Mutating a minibinder against a Holliday junction resolvase

The starting design is a 66-residue minibinder that lays two helices against a Holliday junction resolvase from an unclassified Caudoviricetes virus. All structures and binding changes described here are predictions from a computational model, and none are experimental observations.

Target sequence, possibly a single domain: MNGKGFEKLIKESCVLQGVDITRLFDAGSYVGGEQTGTGRRFTTKNICDFILFDEGKIVFVEAKHRKQSITFESITQRKGLQKKYEASSQGKLLDCGLLVWFGNVEQCWWVHVGALDELQFITGKKSFNAKDCMKLSEEHPALCMLVDQYVPTGKRAMKLDMKTFVFDC

Starting binder sequence: MSLREQLEEIRGRLYEVLEKIEEAKERGASDEELERLKEEKERIREERIPVDEMMVEEVDEKERRQ

Computed backbone of the complex, before any changes:
């Protein structure tokens, strides 16, 4: 499964469970007049890949697909998500984090935006992997949680439980 | 039973309890019934944890040999 496959999995899993999902695309920005036909294009970066809504709660999600580990530097949305979470009365109005797929273990981890500083502190590394997530989850389950996988109707195509990690059934 | 077979069995049971929870919500089940179903879900998730740990440890050992 690749990064686009992971994003499709997230969308399909939300639809199956009735979680409202909006995909945010980086938009090309036109700079310059149409009269000239020479306008420059910018990619305006969105705060994250998805906005989820269910049970009166809004969740901002950045999706990352890796084989083994993800570098902290590669999470370019980190500061923007941290600011949004802080402005939200720290989870009363909305939540922010990442869904990270680690292909080597075939696991999806919810990594709350507040977990990133803690992961850097406890690992002393420039990156983290599924084992690091599991260690953090044992002590701070609200910061990091394995996203459950299930198989509807006996199919081999698994889905993610998009409710338990943030929305709580 | 292999680790993958154990995960498949657990994932099937998780699907069943998630369906029970959604059905109970749709028919307006009591808070007590919903709590019992959530407890059943948590028991299934607890069975998964040691299997997930063995998967991570197995892969971690394999990668150390490279």
């Amino acid at each position: 499964m690749n990064g686009k496959g992971f994003e499709k999995l997230i969308k399909e899993s939300c639809v199956l469970q009735g979680v409202d999902i909006t995909r945010l695309f980086d938009a090309g920005s036109y700079v310059g007049g149409e009269q000239t036909g020479t306008g420059r294009r910018f990619t305006t970066k969105n705060i994250c890949d998805f906005i989820l809504f269910d049970e009166g709660k809004i969740v901002f999600v950045e999706a990352k697909h890796r084989k083994q580990s993800i570098t902290f530097e590669s999470i370019t949305q980190r500061k923007g998500l941290q600011k949004k979470y802080e402005a939200s009365s720290q989870g009363k109005l909305l939540d922010c984090g990442l869904l990270v797929w680690f292909g080597n273990v075939e696991q999806c981890w919810w990594v709350h935006v507040g977990a990133l500083d803690e992961l850097q502190f406890i690992t002393g590394k420039k990156s983290f992997n599924a084992k690091d997530c599991m260690k953090l989850s044992e002590e701070h389950p609200a910061l990091c949680m394995l996203v459950d996988q299930y198989v509807p109707t006996g199919k081999r195509a698994m889905k993610l439980d998009m409710k338990t990690f943030v929305f709580d059934c | 039973m292999s680790l993958r077979e154990q995960l498949e069995e657990i994932r099937g049971r998780l699907y069943e309890v998630l369906e029970k929870i959604e059905e109970a919500k749709e028919r307006g089940a009591s808070d007590e019934e919903l709590e019992r179903l959530k407890e059943e879900k948590e028991r299934i998730r607890e069975e998964r944890i040691p299997v997930d740990e063995m998967m991570v440890e197995e892969v971690d050992e394999k990668e150390r040999r490279q």

The binder's first helix runs along the target's loop from D148 to T153. Its second helix crosses the target's D148 and strand residue L146, continues past helix residues K131 and M134, and ends near N104 and V105. Each trial mutates the current lead, which at first is the starting design, and is compared with it.

Q: The binder's E22, in the first helix, only grazes the target's K163. What does E22F do?

A: Predicted affinity is lower. The phenylalanine finds no lasting partner, and the binder's V56 loses contact with the target's M134, although the binder's K41 gains contact with the target's T164. Giving up a negative charge near a lysine for a ring with nothing to cover may be the cost.

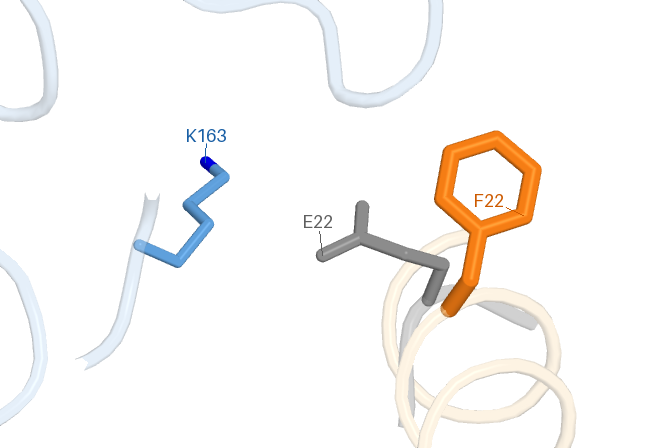
E22F near the target's K163, with the old side chain in gray, the new one in orange and target residues in blue. Each close-up shows one of several predicted models, with close polar atoms joined by dashes; the discussion ignores those that don't recur across predictions.

Q: In the second helix, the binder's V56 rests against the target's K131 and M134. How does V56A fare?

A: It is predicted to be very damaging, and the model cannot place the binder reliably. Valine probably fills a nonpolar space between the methionine and the lysine's carbon chain that a single methyl group cannot.

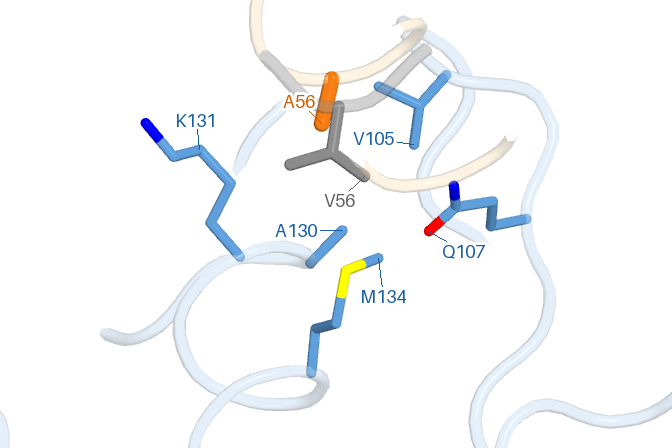
V56A with the target's V105, Q107, A130, K131 and M134.

Q: What about V56G, which removes the side chain facing the target's K131 and M134 altogether?

A: Computed binding falls steeply, again without a trustworthy bound structure. Glycine can also loosen a helix, but missing nonpolar bulk is the explanation that fits both replacements.

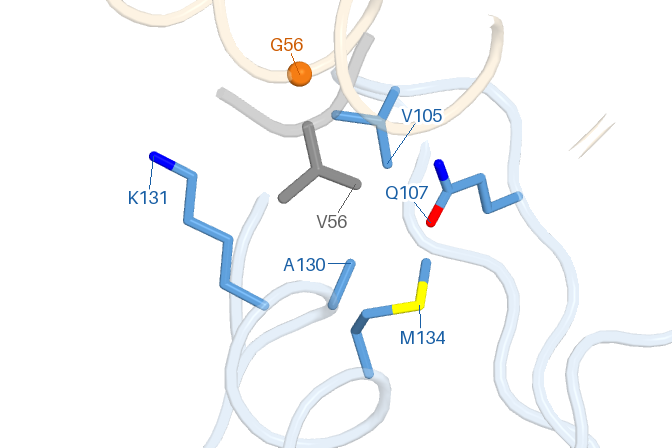
V56G with the target's V105, Q107, A130, K131 and M134.

Q: Next door, the binder's M55 just brushes the target's V105. What follows from M55W?

A: Predicted affinity is much higher, and this design becomes the current lead. The tryptophan lies against V105 and hydrogen bonds to its backbone, while the binder's E63 gains contact with the target's N104. The indole ring likely suits this spot because it offers both a broad nonpolar face and an NH donor, which methionine lacks.

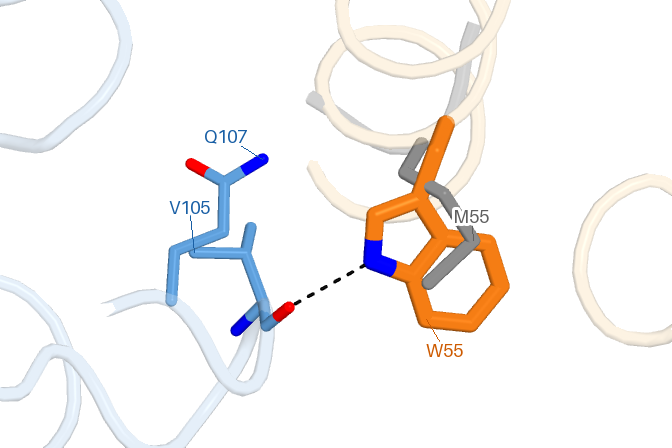
M55W with the target's V105 and Q107.

Q: The binder's D52, also in the second helix, sits against the target's L146. How does D52F compare?

A: Computed binding goes down sharply, and no dependable pose emerges. A leucine neighbor might seem to invite an aromatic ring, but there is probably too little room for one.

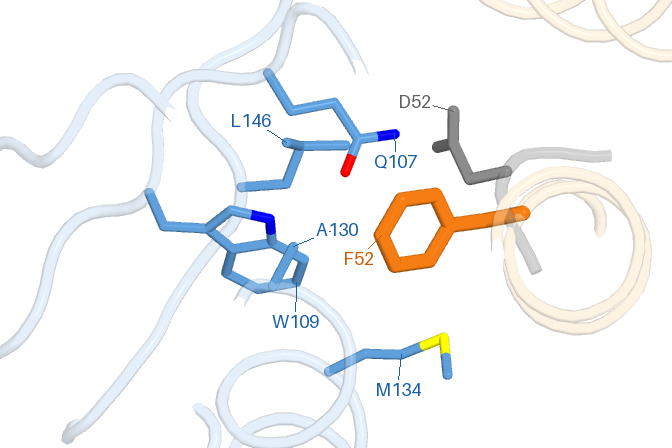
D52F with the target's Q107, W109, A130, M134 and L146.

Q: In the first helix, the binder's R11 hydrogen bonds to the target's Q149 and leans on both Q149 and Y150. What happens with R11Y?

A: The mutation is predicted to be highly damaging. Tyrosine still touches Q149, but the hydrogen bond and the Y150 contact disappear, as does a salt bridge from the binder's K41 to the target's D161. A rigid ring apparently cannot match arginine's flexible reach.

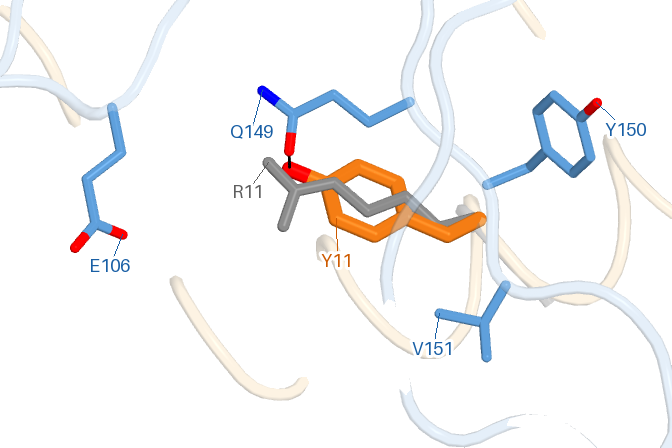
R11Y with the target's E106, Q149, Y150 and V151.

Q: One turn along, the binder's Y15 covers the target's Y150, V151, P152 and T153. What is the effect of Y15M?

A: It is predicted to be tolerated, with little change, so the lead stays. Of those four residues, methionine contacts only Y150. The binder's R11 loses its own Y150 contact, while its E19 gains a hydrogen bond to the target's T153. The losses and the gain may cancel.

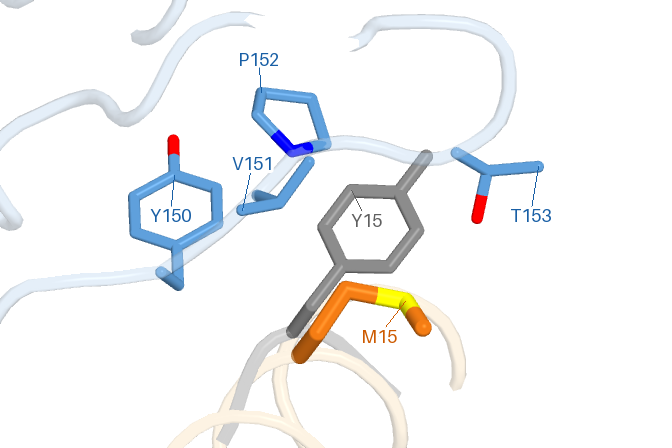
Y15M with the target's Y150, V151, P152 and T153.

Q: How does R11L fare, putting leucine where the binder's arginine engages the target's Q149 and Y150?

A: Predicted affinity is far lower. Leucine scarcely reaches Q149. The binder's R45 gains a hydrogen bond to the backbone of the target's L146 but leaves T164. Together with the tyrosine result, this suggests that position 11 needs both length and a hydrogen-bonding tip like arginine's.

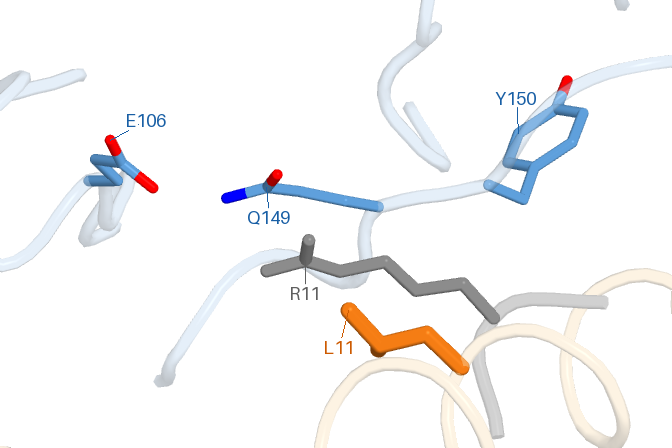
R11L with the target's E106, Q149 and Y150.

Q: The binder's R48, in the second helix, forms a salt bridge with the target's D148. What does R48I bring?

A: Computed binding goes down. Isoleucine makes no persistent contact with the target, and the lost charge pair is the likely reason.

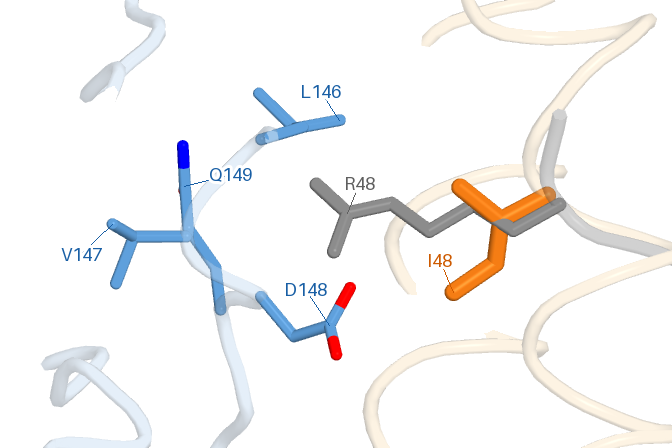
R48I with the target's L146, V147, D148 and Q149.

Q: And R48Y, which replaces that same partner of the target's D148 with tyrosine?

A: This is predicted to be severely damaging, leaving the binder's placement uncertain. Neither replacement can form the salt bridge, and the bulky ring may also crowd the target.

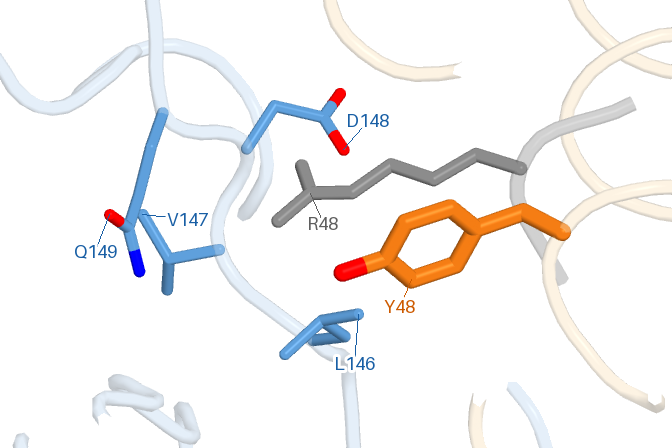
R48Y with the target's L146, V147, D148 and Q149.

Q: In the first helix, the binder's L14 nestles against the target's D148 and Y150. What comes of L14A?

A: Predicted affinity is about the same, and the lead keeps its leucine. Alanine only skims the target's Q149 and Y150, while the binder's R45 trades contact with T164 for a hydrogen bond to the L146 backbone. Either the leucine contributes little or that shift compensates.

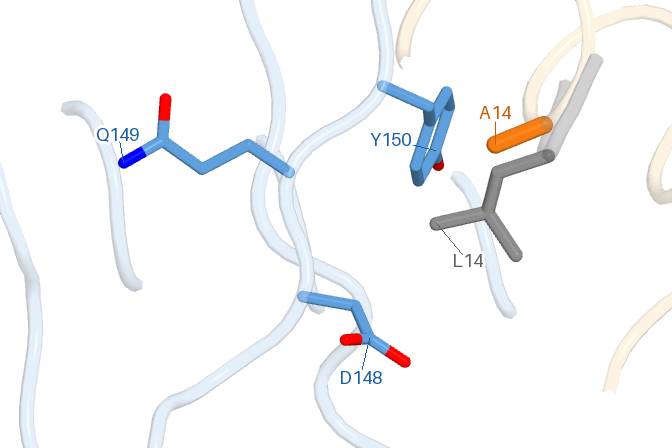
L14A with the target's D148, Q149 and Y150.

Q: The binder's R45, in the second helix, contacts the target's T164 and forms another salt bridge with D148. What does R45K do?

A: The swap is predicted to be tolerated, with no real gain, and is not carried forward. Lysine keeps the contact and salt bridge with D148 but lets go of T164. The positive charge seems to matter more than which residue supplies it.

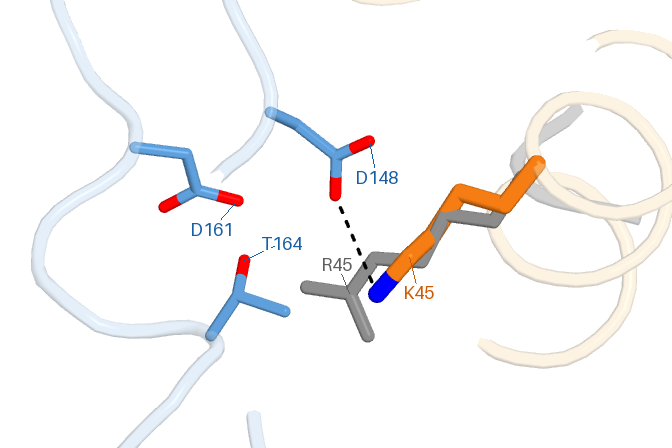
R45K with the target's D148, D161 and T164.

Q: Earlier in that helix, the binder's K38 touches the target's C169. How does K38R compare?

A: Computed binding hardly moves, so the lead is unchanged. Arginine also touches C169, and the binder's R45 loses its T164 contact. The two long, positive side chains appear interchangeable here.

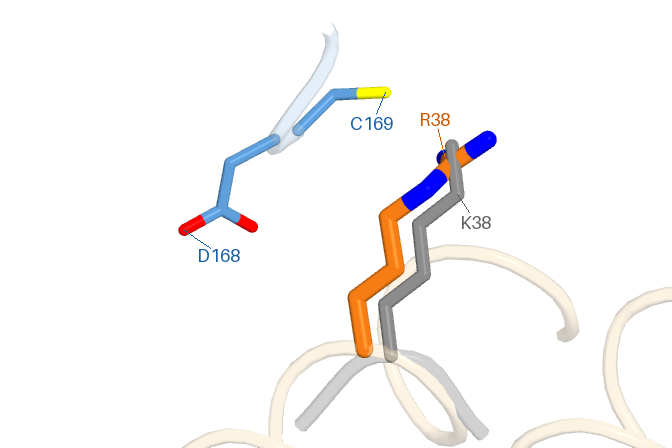
K38R with the target's D168 and C169.

Q: What happens with Y15G, which strips away the binder's ring lying over the target's Y150 through T153?

A: It is predicted to be advantageous, and the design, now M55W+Y15G, becomes the current lead. Glycine itself makes only faint contact. However, the binder's R11 gains a backbone-to-backbone hydrogen bond with the target's V151, and the binder's E19 hydrogen bonds to both the side chain and backbone of T153. The binder's K25 is no longer close to the like-charged K163, though its K41 loses the salt bridge to D161. Removing the side chain probably lets the helix settle closer to the loop.

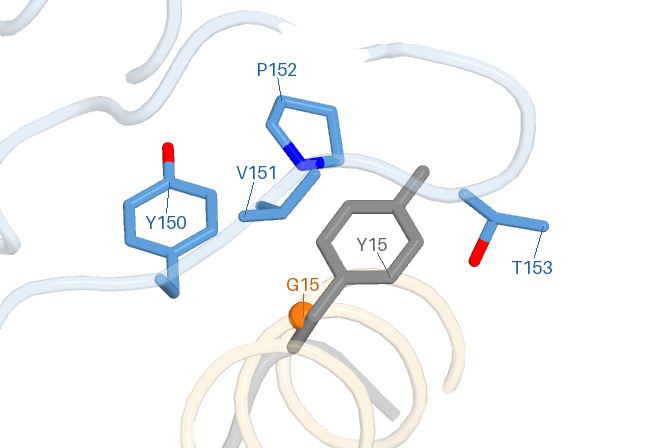
Y15G with the target's Y150, V151, P152 and T153.

Q: The binder's G15 lies lightly against the target's Y150, V151 and T153. What does G15L do?

A: Predicted affinity is lower. Leucine contacts Y150 and P152, but the binder's R11 and L14 both lose Y150, and the backbone hydrogen bond to V151 disappears. The binder's K25 gains a salt bridge to the target's E55 but is near K163 again. The side chain seems to act as a wedge, displacing more useful contacts than it makes.

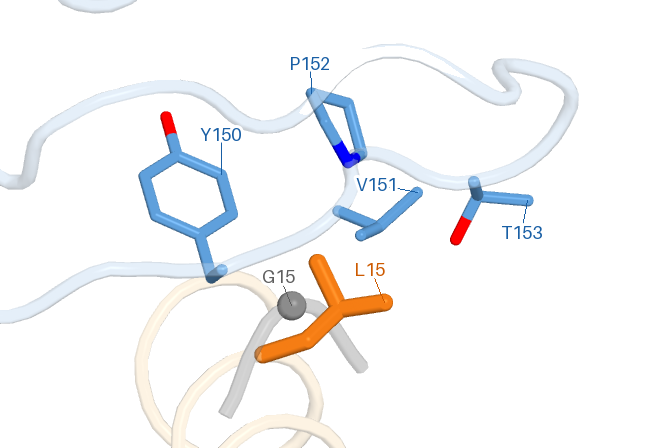
G15L with the target's Y150, V151, P152 and T153.

Q: The binder's E57, in the second helix, forms a salt bridge with the target's K131. What is the result of E57Q?

A: It is predicted to be tolerated, with binding about level, and the lead retains E57. Glutamine makes only glancing contact with K131. The bridge may be dispensable because the binder's D60 also pairs with that lysine.

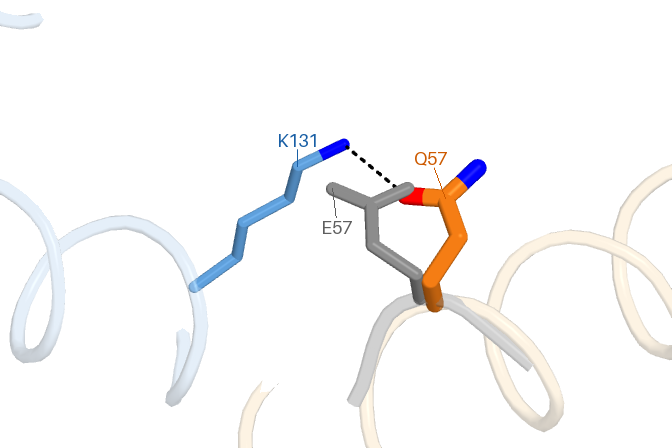
E57Q with the target's K131.

Q: How does G15I fare, placing isoleucine where the binder's glycine skims the target's Y150, V151 and T153?

A: Computed binding drops a long way. Isoleucine presses on Y150 and V151, while the binder's R11 loses its Y150 contact and its hydrogen bonds to Q149 and V151. The binder's K41 regains the target's D161, but K25 again approaches K163. Branching right beside the backbone may make isoleucine harder to accommodate than leucine, methionine or tyrosine.

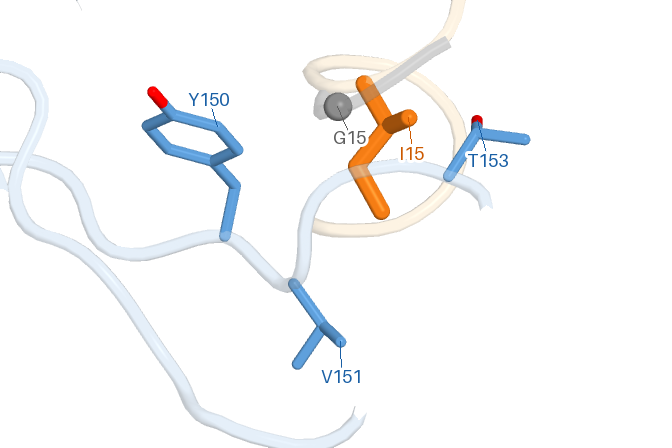
G15I with the target's Y150, V151 and T153.

Q: In the current lead, the binder's D52 hydrogen bonds to the target's Q107. What follows from D52S?

A: Predicted affinity is higher, and this becomes the current lead. Serine only brushes the target's Q107 and L146, so the contacts do not explain the gain. A small, neutral residue may be easier to bury than aspartate, and a tight space would also account for the phenylalanine result.

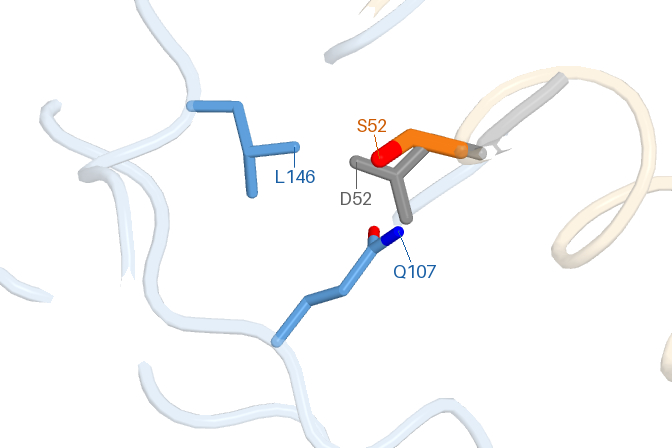
D52S with the target's Q107 and L146.

The best design overall carries M55W+Y15G+D52S. Its predicted affinity is much higher than that of the starting design, and its interface is modelled with confidence.

Final binder sequence: MSLREQLEEIRGRLGEVLEKIEEAKERGASDEELERLKEEKERIREERIPVSEMWVEEVDEKERRQ

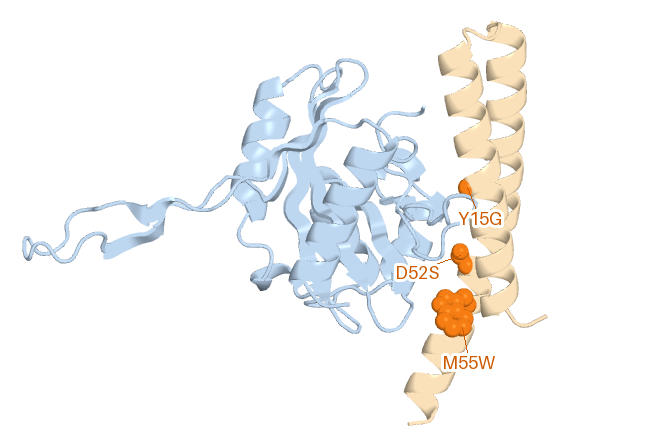
The final complex, with the target in pale blue, the binder in pale orange and side chains that differ from the start as orange spheres.

For this target, the predictions favor a binder with arginine at position 11 to engage the target's Q149 and Y150, and positive residues facing its D148: arginine at 48, and arginine or lysine at 45. They favor valine at binder position 56 against the target's K131 and M134, and tryptophan at 55 to cover V105 and hydrogen bond to its backbone. Elsewhere they favor leaving room, with serine at 52 and with glycine at 15, which appears to let the binder's R11 and E19 hydrogen bond to the target's loop. Binder positions 14, 38 and 57 accept the replacements tried. The changes to avoid, on these predictions, are shrinking V56, replacing R11 or R48 with aliphatic or aromatic residues, putting phenylalanine at 22 or 52, and filling position 15, especially with isoleucine.